Engineer: This site on human COQ4, a mitochondrial ubiquinone biosynthesis protein, is crowded with glutamates, arginines and glutamines. How does an antibody grip side chains that water already solvates so well?

The target is: SDGAGPLYSHHLPTSPLQKGLLAAGSAAMALYNPYRHDMVAVLGETTGHRTLKVLRDQMRRDPEGAQILQERPRISTSTLDLGKLQSLPEGSLGREYLRFLDVNRVSPDTRAPTRFVDDEELAYVIQRYREVHDMLHTLLGMPTNILGEIVVKWFEAVQTGLPMCILGAFFGPIRLGAQSLQVLVSELIPWAVQNGRRAPCVLNLYYERRWEQSLRALREELGITAPPMHVQGLA

The starting Fv is: VH: QVQLVQSGAEVKKPGASVKVSCKASGYTFTDYYMHWVRQAPGQGLEWMGYINPNSGGTYYAQNFKDRVTMTRDTSISTAYMELSRLRSDDTAVYYCAREGKTDYIWGSFDYWGQGTTVTVSS VL: DIVMSQSPSSLSASVGDRVTITCKSSQSVLYSRNNKNYLAWYQQKPGKSPKLLIYWASTRESGVPDRFSGSGSGTDFTLTISSLQPEDFATYYCQQYYSYYTFGQGTKLEIK

Structure prediction before any mutation:
């Protein structure tokens, strides 16, 4: 037969040379404009294979992570009950996630489908990572401005080791002014790295089962401390 | 309050299939995982698997993986378990059981259906 | 799979007695992330569905009399009934819910 069926919906098979070119181009474009989420996605998909295997393997060993891999939950406008999230108590994970979406004017539906990962399970892992990224902003108390995104990238780089996170963490600061850069280096990076090392892998959290959980209680469960300052005031 | 009401007793021949229903009331059906457990006459409890009624995601115990299908209909708050290629040793009482939510991680079974007797005889 | 072993298989006792049922798992059911033992106890009377008594090894379910208590950690667990009542004659099952779900074989408690 022709073997033309995709490994999963939207899969685009590519050669190693094509992956190299996509990785280089997307890295350049993402460094030029960090808000090119499509280029960040391409970079992650073309450079992350080994790291995604490590993440998947550790998820399999964690009972909560294994449940996520088995059930394949999704976070999107079609799977979220926004009315239910609105009805939750102040300070719950779900209510604070909804507040994050409103304040930062973002939607879970802005993410492109996974295309360039040549393994169905690893494609889910990177898709899941992208879908829960906004939870990490909520957990860490970080906005989506340039400084907040860099802080989250440092946390993610420590937690995941994904090349796209490492790139963003090291090169994202190029666009900061002197005051923001000083605060980032002296206060925010040490905080992000310490929390990234201390917390268990945040991909092992089944966030959809935890909407009612107090965000404070969840941070205590993970060992995540309050940020040393309000980042929004530095933008 | 919380109530799980199962379908009635079934008599089947070997090789047939049976589908047992479990209707939930008194709580939000999609918020709690539903499990199926069977008990052969004079024997202990045997876990069969679960369904997440929100997503439809399932996991089946190894002994049943090739023969069981668990589904749900969220519009009528009902879970279903279908066991195919029945054998005489499948004669048992089949229970649905709700997974409790005490820690936002997986839980024990806090409410059970009344049980459905399935008899497989030639 | 984590195998659960109960002892004794059956037990005869009088109203007012203190009874102890033990349960041993083949692997630890203590989850280090939250320091909780994922071990439950159920009561089942003839012709009835099981009823949850204890979860997290030692926490009583709502509505369960305080004469029922659970103890133990890791692999060794105990259900104790401090003063047996006529309604307590039943079969008792332990269950691990750390890695999937496994029940012990049951302990039948009979009136003497």
């Amino acid at each position: 037969s022709d073997g033309a069926g995709p490994l999963y919906s939207h899969h685009l098979p590519t050669s190693p040379l094509q992956k190299g070119l996509l990785a280089a181009g997307s890295a350049a474009m993402a460094l030029y404009n960090p808000y090119r989420h499509d280029m960040v996605a391409v970079l992650g998909e073309t450079t992350g294979h080994r790291t995604l295997k490590v993440l998947r393997d550790q998820m399999r060993r964690d009972p909560e992570g294994a449940q996520i891999l088995q059930e394949r939950p999704r976070i999107s406008t079609s799977t979220l009950d926004l009315g239910k999230l609105q009805s939750l108590p102040e300070g719950s994970l779900g209510r604070e996630y909804l507040r994050f979406l409103d304040v930062n004017r973002v939607s879970p539906d802005t993410r492109a489908p996974t295309r360039f990962v040549d393994d169905e399970e690893l494609a889910y892992v990177i898709q899941r990572y992208r879908e829960v990224h906004d939870m990490l902003h909520t957990l860490l108390g970080m906005p989506t401005n340039i400084l907040g995104e860099i802080v989250v990238k440092w946390f993610e780089a420590v937690q995941t080791g994904l090349p796209m996170c490492i790139l963003g963490a090291f090169f994202g600061p190029i666009r900061l002014g002197a005051q923001s850069l000083q605060v980032l280096v002296s206060e925010l990076i040490p905080w992000a790295v310490q929390n990234g090392r201390r917390a268990p892998c945040v991909l092992n959290l089944y966030y959809e089962r935890r909407w009612e959980q107090s965000l404070r209680a969840l941070r205590e469960e993970l060992g995540i401390t309050a940020p040393p300052m309000h980042v929004q005031g530095l933008a | 309050q919380v109530q799980l009401v199962q379908s009635g007793a079934e008599v089947k021949k070997p090789g047939a299939s049976v589908k047992v229903s479990c209707k939930a009331s008194g709580y939000t059906f999609t918020d709690y995982y539903m499990h199926w457990v069977r008990q052969a006459p004079g024997q202990g409890l045997e876990w069969m698997g679960y369904i997440n009624p929100n997503s439809g995601g399932t996991y089946y115990a190894q002994n049943f993986k090739d023969r069981v299908t668990m589904t749900r209909d969220t519009s009528i708050s009902t879970a279903y378990m279908e066991l195919s290629r029945l054998r005489s040793d499948d004669t048992a009482v089949y229970y649905c059981a709700r997974e409790g939510k005490t820690d936002y991680i997986w839980g024990s079974f806090d409410y059970w259906g009344q049980g459905t007797t399935v008899t497989v005889s030639s | 799979d984590i195998v659960m072993s109960q002892s004794p298989s059956s037990l005869s006792a009088s109203v007012g007695d203190r009874v102890t049922i033990t349960c041993k798992s083949s692997q630890s059911v203590l989850y280090s992330r939250n320091n909780k033992n994922y071990l439950a106890w159920y009561q089942q009377k003839p012709g009835k569905s099981p009823k949850l008594l204890i979860y997290w090894a030692s926490t009583r379910e709502s509505g369960v009399p305080d004469r029922f208590s659970g103890s133990g950690s890791g692999t060794d667990f105990t259900l104790t009934i401090s003063s047996l009542q006529p309604e307590d004659f039943a079969t008792y099952y332990c269950q691990q819910y750390y890695s999937y779900y496994t029940f012990g074989q049951g302990t039948k408690l009979e009136i003497k």

Analyst: It has to repay the water it displaces with hydrogen bonds, paired charges and close packing. All structures and binding changes here are computed, not measured. Numbering is sequential along each chain; binder residues carry VH or VL, and the rest are COQ4's.

Engineer: Take VH Y33H/Y50H/Y59N. VH Y33 and VH Y50 hydrogen-bond to E71, the former also touching Y206 and R209, while VH Y59 rests against Q70.

Analyst: That is a large predicted loss, and no reliable binding geometry emerges. The shorter histidines may fail to reach E71, though the three replacements cannot be separated.

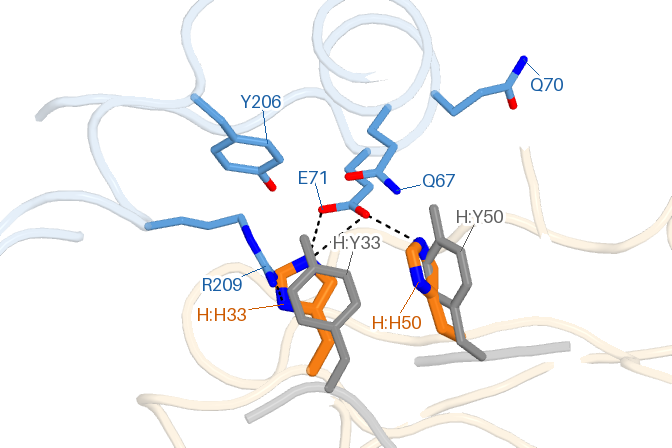
VH Y33H/Y50H near Q70, E71, Y206 and R209, with old side chains gray, new ones orange and target residues blue. Each close-up shows one of several predicted models, with close polar atoms joined by dashes; the text follows the consensus of the predictions, so the two can differ.

Engineer: What about VH Y33H/Y59Q/I105W? Two of those tyrosines change again, along with an isoleucine that grazes E64, R209 and R210.

Analyst: It also falls far below the starting design in silico, with no dependable placement. Both mutants remove VH Y33 and VH Y59, suggesting that at least one of these positions is sensitive.

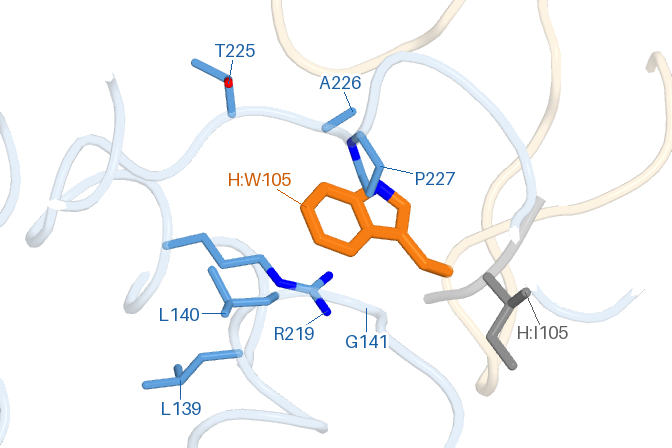
VH I105W near L139, L140 and R219, with the old binder laid onto the new pose.

Engineer: And VH Y59K/K65Q/K101R/T102Y? VH Y59 touches Q70, VH K101 brushes E212, and the other two have no stable contact.

Analyst: Predicted affinity is much higher, making this the current lead. VH K59 still lies against Q70, so that contact needs no ring. VH R101 forms a salt bridge with E212 and bonds to the R209 backbone, while VH I105 now engages E64 and R209. Better anchoring of CDR-H3 may explain the gain.

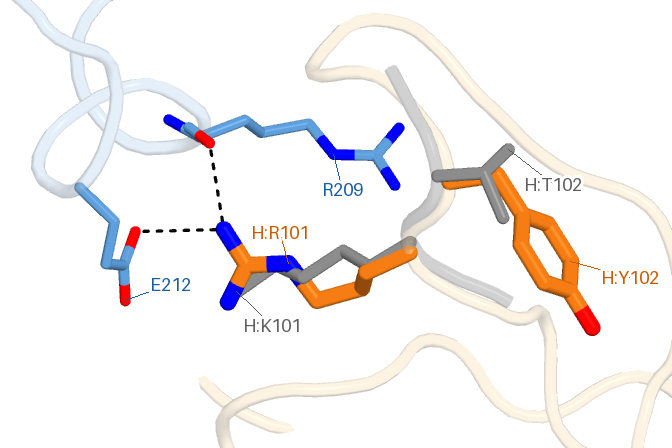
VH K101R/T102Y with R209 and E212.

Engineer: From there, consider VH Y50N/Y104Q with VL R33H. VH Y50 bonds to E71, VH Y104 lies against E212 and Q213, and VL R33 pairs with D62 and E64.

Analyst: This mutant is predicted to bind far more weakly, and its position is uncertain. Removing two rings and a positive charge plausibly weakens three parts of the interface at once.

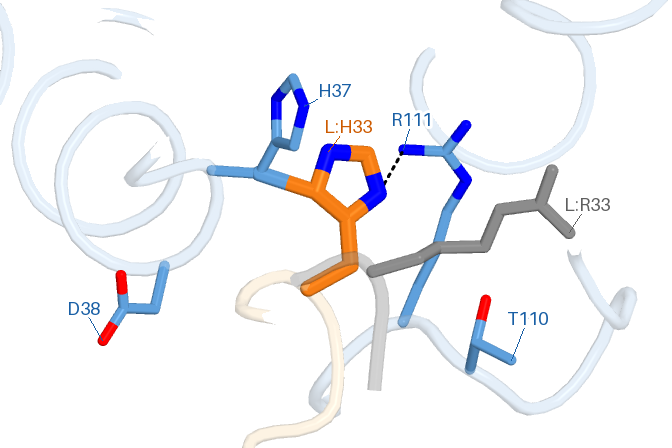
VL R33H near H37, D38, T110 and R111, with the old binder laid onto the new pose.

Engineer: How does VH T58S/E99Y/Y104S fare? Besides changing that same CDR-H3 tyrosine, it replaces VH T58, whose backbone bonds to Q70, and VH E99, which pairs with R209.

Analyst: It underperforms heavily in silico, giving no trustworthy complex. Serine retains the backbone groups, so losing the acid or the VH Y104 ring is the likelier cause.

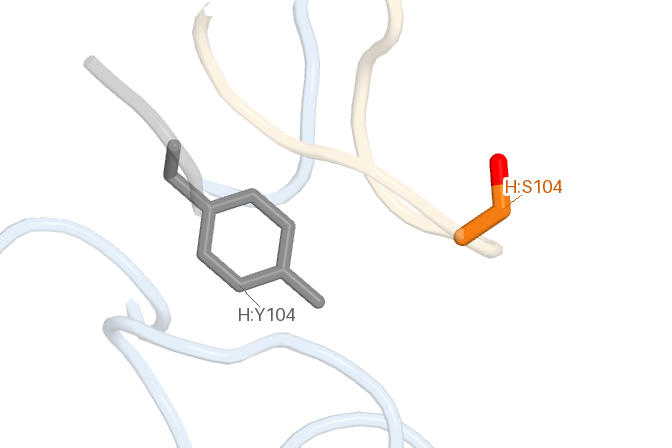
VH Y104S, with the old binder laid onto the new pose and no target residue close enough to draw.

Engineer: Consider VH R101K/Y102P with VL Y100W. The arginine holds E212 and R209; neither tyrosine has a lasting contact.

Analyst: A large predicted gain makes this the current lead. VL W100 packs against A66 and Q70, while VH K101 and VH P102 make no persistent contact and VH I105 loses its recent ones. The broader indole covering the helix may outweigh those losses, though proline could also help by shaping the loop.

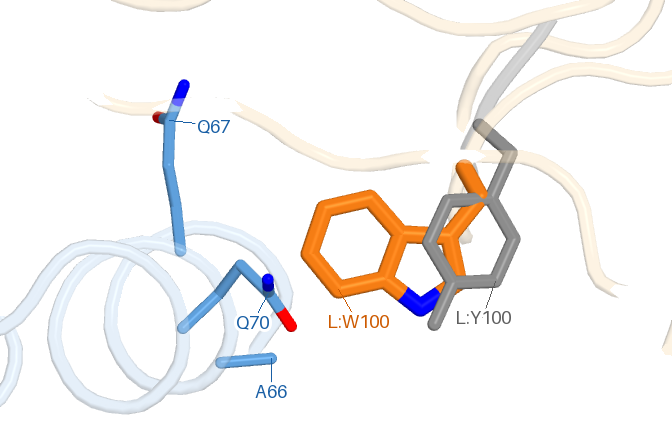
VL Y100W with A66, Q67 and Q70.

Engineer: What of VH D103N/S108Y, where neither original residue steadily touches COQ4?

Analyst: Predicted affinity is essentially unchanged, so the current lead stays. Neither new side chain engages the target. Contacts appear elsewhere, including VH K101 with E212, without evident benefit.

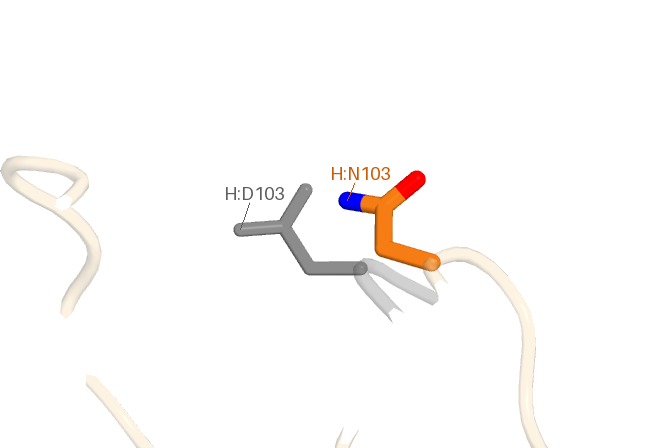
VH D103N, with no target residue close enough to draw.

Engineer: And VH Y104L/I105Y with VL Y98L? In that order, the old residues cover E212 and Q213, skim E64 and R210, and rest on P63.

Analyst: Predicted affinity is lower. Both leucines keep their predecessors' partners and VH Y105 hydrogen-bonds to E221, but VL Y31 loses its packing against D62. Flat rings may fit these surfaces better than branched leucines do.

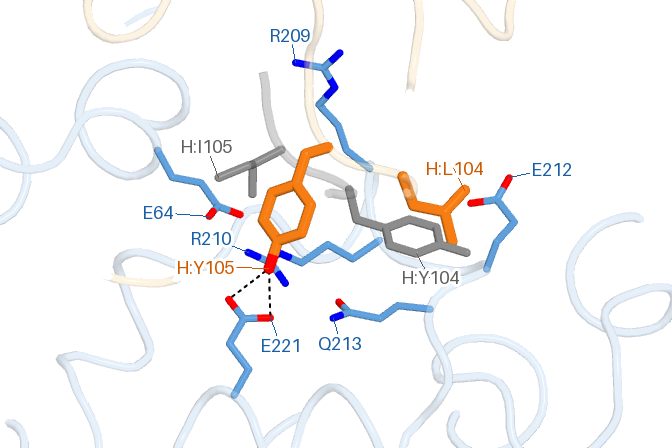
VH Y104L/I105Y with R210, E212, Q213 and E221.

Engineer: Take VH P102T/D103N/I105Y/S108Y. Only the isoleucine has even a light contact, with E64 and R210.

Analyst: It outperforms in silico and becomes the current lead. VH Y105 both bonds to and lies against E221. VH Y104 adds packing and a backbone hydrogen bond to R210, and VH W106 trades its P63 contact for a bond to Q67. Since VH D103N/S108Y alone is neutral, the E221 contact or a loop freed from proline probably contributes.

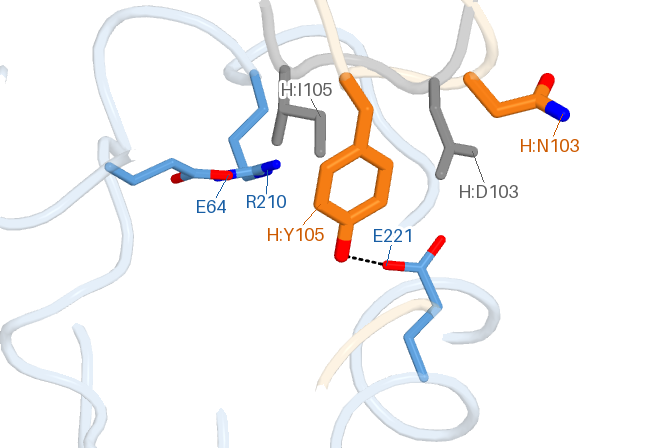
VH D103N/I105Y with E64, R210 and E221.

Engineer: What happens with VH S55R/R98K/Y105F? The tyrosine holds E221, while the others lack steady target partners.

Analyst: Predicted binding stays level, and the replacements are not kept. VH F105 still leans on E221 without the hydrogen bond, VH R55 reaches T79, and VL R33 pairs with E221, while VH D31 loses its salt bridge to K84. These gains and losses may cancel.

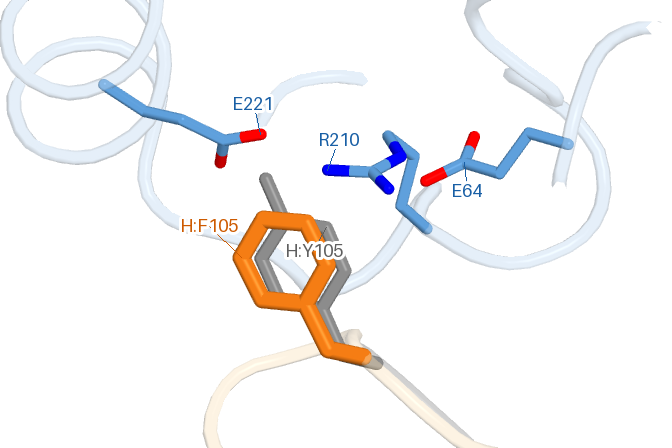
VH Y105F with E64, R210 and E221.

Engineer: And VH K101Y alone? That lysine has no consistent target contact in the current lead.

Analyst: The predicted loss is large, with no credible docking arrangement. Direct contacts do not explain it. Lysine and arginine both appear here in leads, so positive charge or a flexible side chain may support the loop.

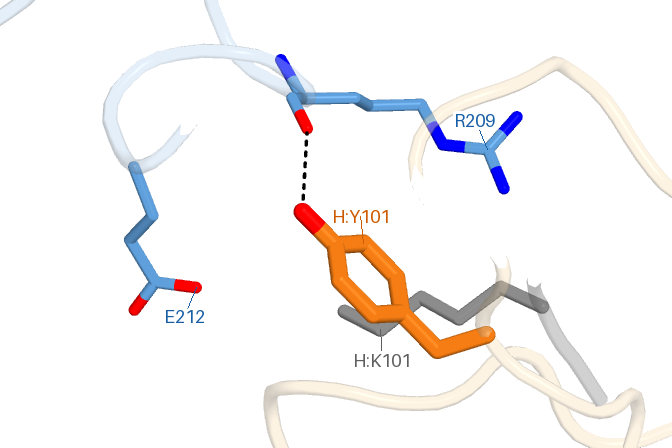
VH K101Y with R209 and E212.

Engineer: How about VH T102G/Y105F? The threonine has no regular target partner, and the tyrosine bonds to E221.

Analyst: It is predicted to bind more weakly. VH F105 settles against E64 instead, VH Y104 loses its backbone bond to R210, and VH W106 leaves Y206. Glycine may loosen the loop just as its hydroxyl tether disappears.

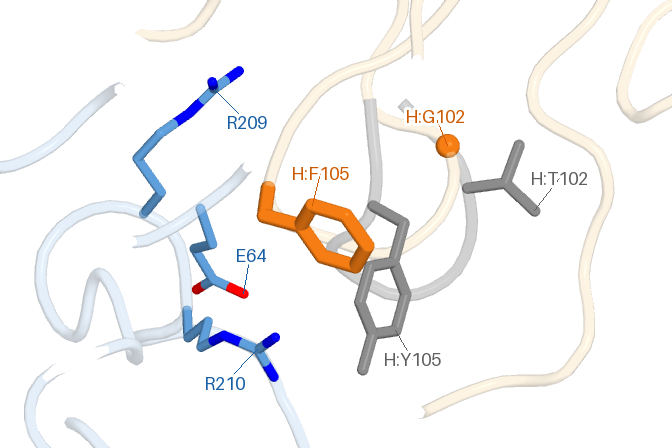
VH T102G/Y105F with E64, R209 and R210, the old binder laid onto the new pose.

Engineer: Consider VH W106F with VL Y101W. Both old residues hydrogen-bond to Q67, and VH W106 also sits against E64, Y206 and R209.

Analyst: Predicted affinity is far lower, and the binder shifts. VH F106 touches P63 and Q67, VL W101 finds no stable partner, and VH Y104 loses its hold on R210 and E212. Phenylalanine lacks the indole's breadth and hydrogen-bond donor, which may matter, but either replacement could drive the shift.

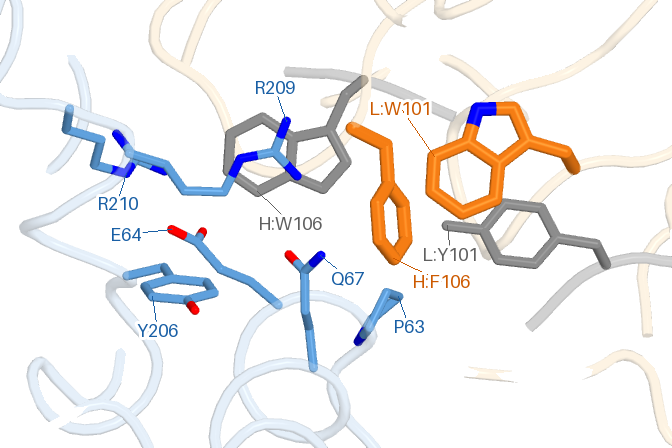
VH W106F and VL Y101W with P63, E64, Q67, Y206 and R209.

Engineer: What about VH G57Y/Y105F? The glycine has no sustained contact, and the tyrosine again starts on E221.

Analyst: The mutant underperforms sharply in silico. VH Y57 bonds to Q70 and presses on Q70 and E71, but VH N52 loses its bond to E71, and VH T58 and VH K59 lose their Q70 contacts. VH F105 disengages too. The added ring probably displaces an existing network, though the missing hydroxyl may share the blame.

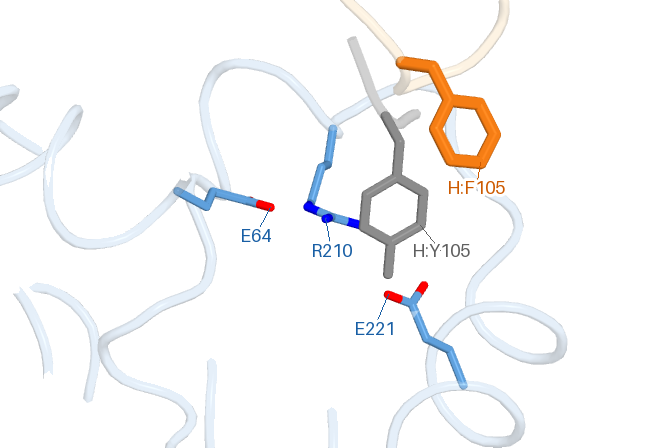
VH Y105F with E64, R210 and E221.

Engineer: Which design comes out best overall?

Analyst: The current lead, carrying VH Y59K/K65Q/D103N/I105Y/S108Y and VL Y100W. It is predicted to bind far more tightly than the start, with a confidently modelled interface.

Its sequence is: VH: QVQLVQSGAEVKKPGASVKVSCKASGYTFTDYYMHWVRQAPGQGLEWMGYINPNSGGTKYAQNFQDRVTMTRDTSISTAYMELSRLRSDDTAVYYCAREGKTNYYWGYFDYWGQGTTVTVSS VL: DIVMSQSPSSLSASVGDRVTITCKSSQSVLYSRNNKNYLAWYQQKPGKSPKLLIYWASTRESGVPDRFSGSGSGTDFTLTISSLQPEDFATYYCQQYYSWYTFGQGTKLEIK

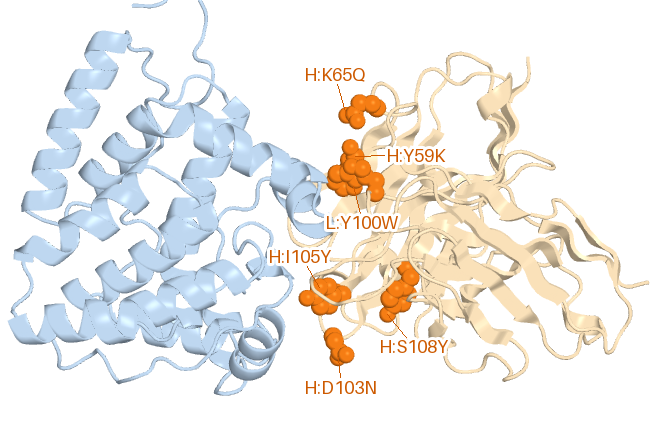
The whole final complex, with COQ4 pale blue, the binder pale orange and side chains that differ from the start as orange spheres.

Engineer: So what does this target want from a binder?

Analyst: The predictions favor aromatics that both pack and hydrogen-bond: VH Y33 and VH Y50 at E71, VH Y105 at E221, and VH W106 among E64, Q67, Y206 and R209. They favor broad rings at VL W100 over A66 and Q70 and at VH Y104 over R210, E212 and Q213, with VL Y31, VL Y98 and VL Y101 covering D62, P63 and Q67. Complementary charges complete the fit: VH E99 with R209, VH D31 with K84, and VL R33 with E64.

Most of this evidence comes from combined replacements, so individual roles remain inferences. The predictions argue against shrinking those rings, adding bulk at VH G57, putting glycine at VH T102, or exchanging VH K101 for tyrosine.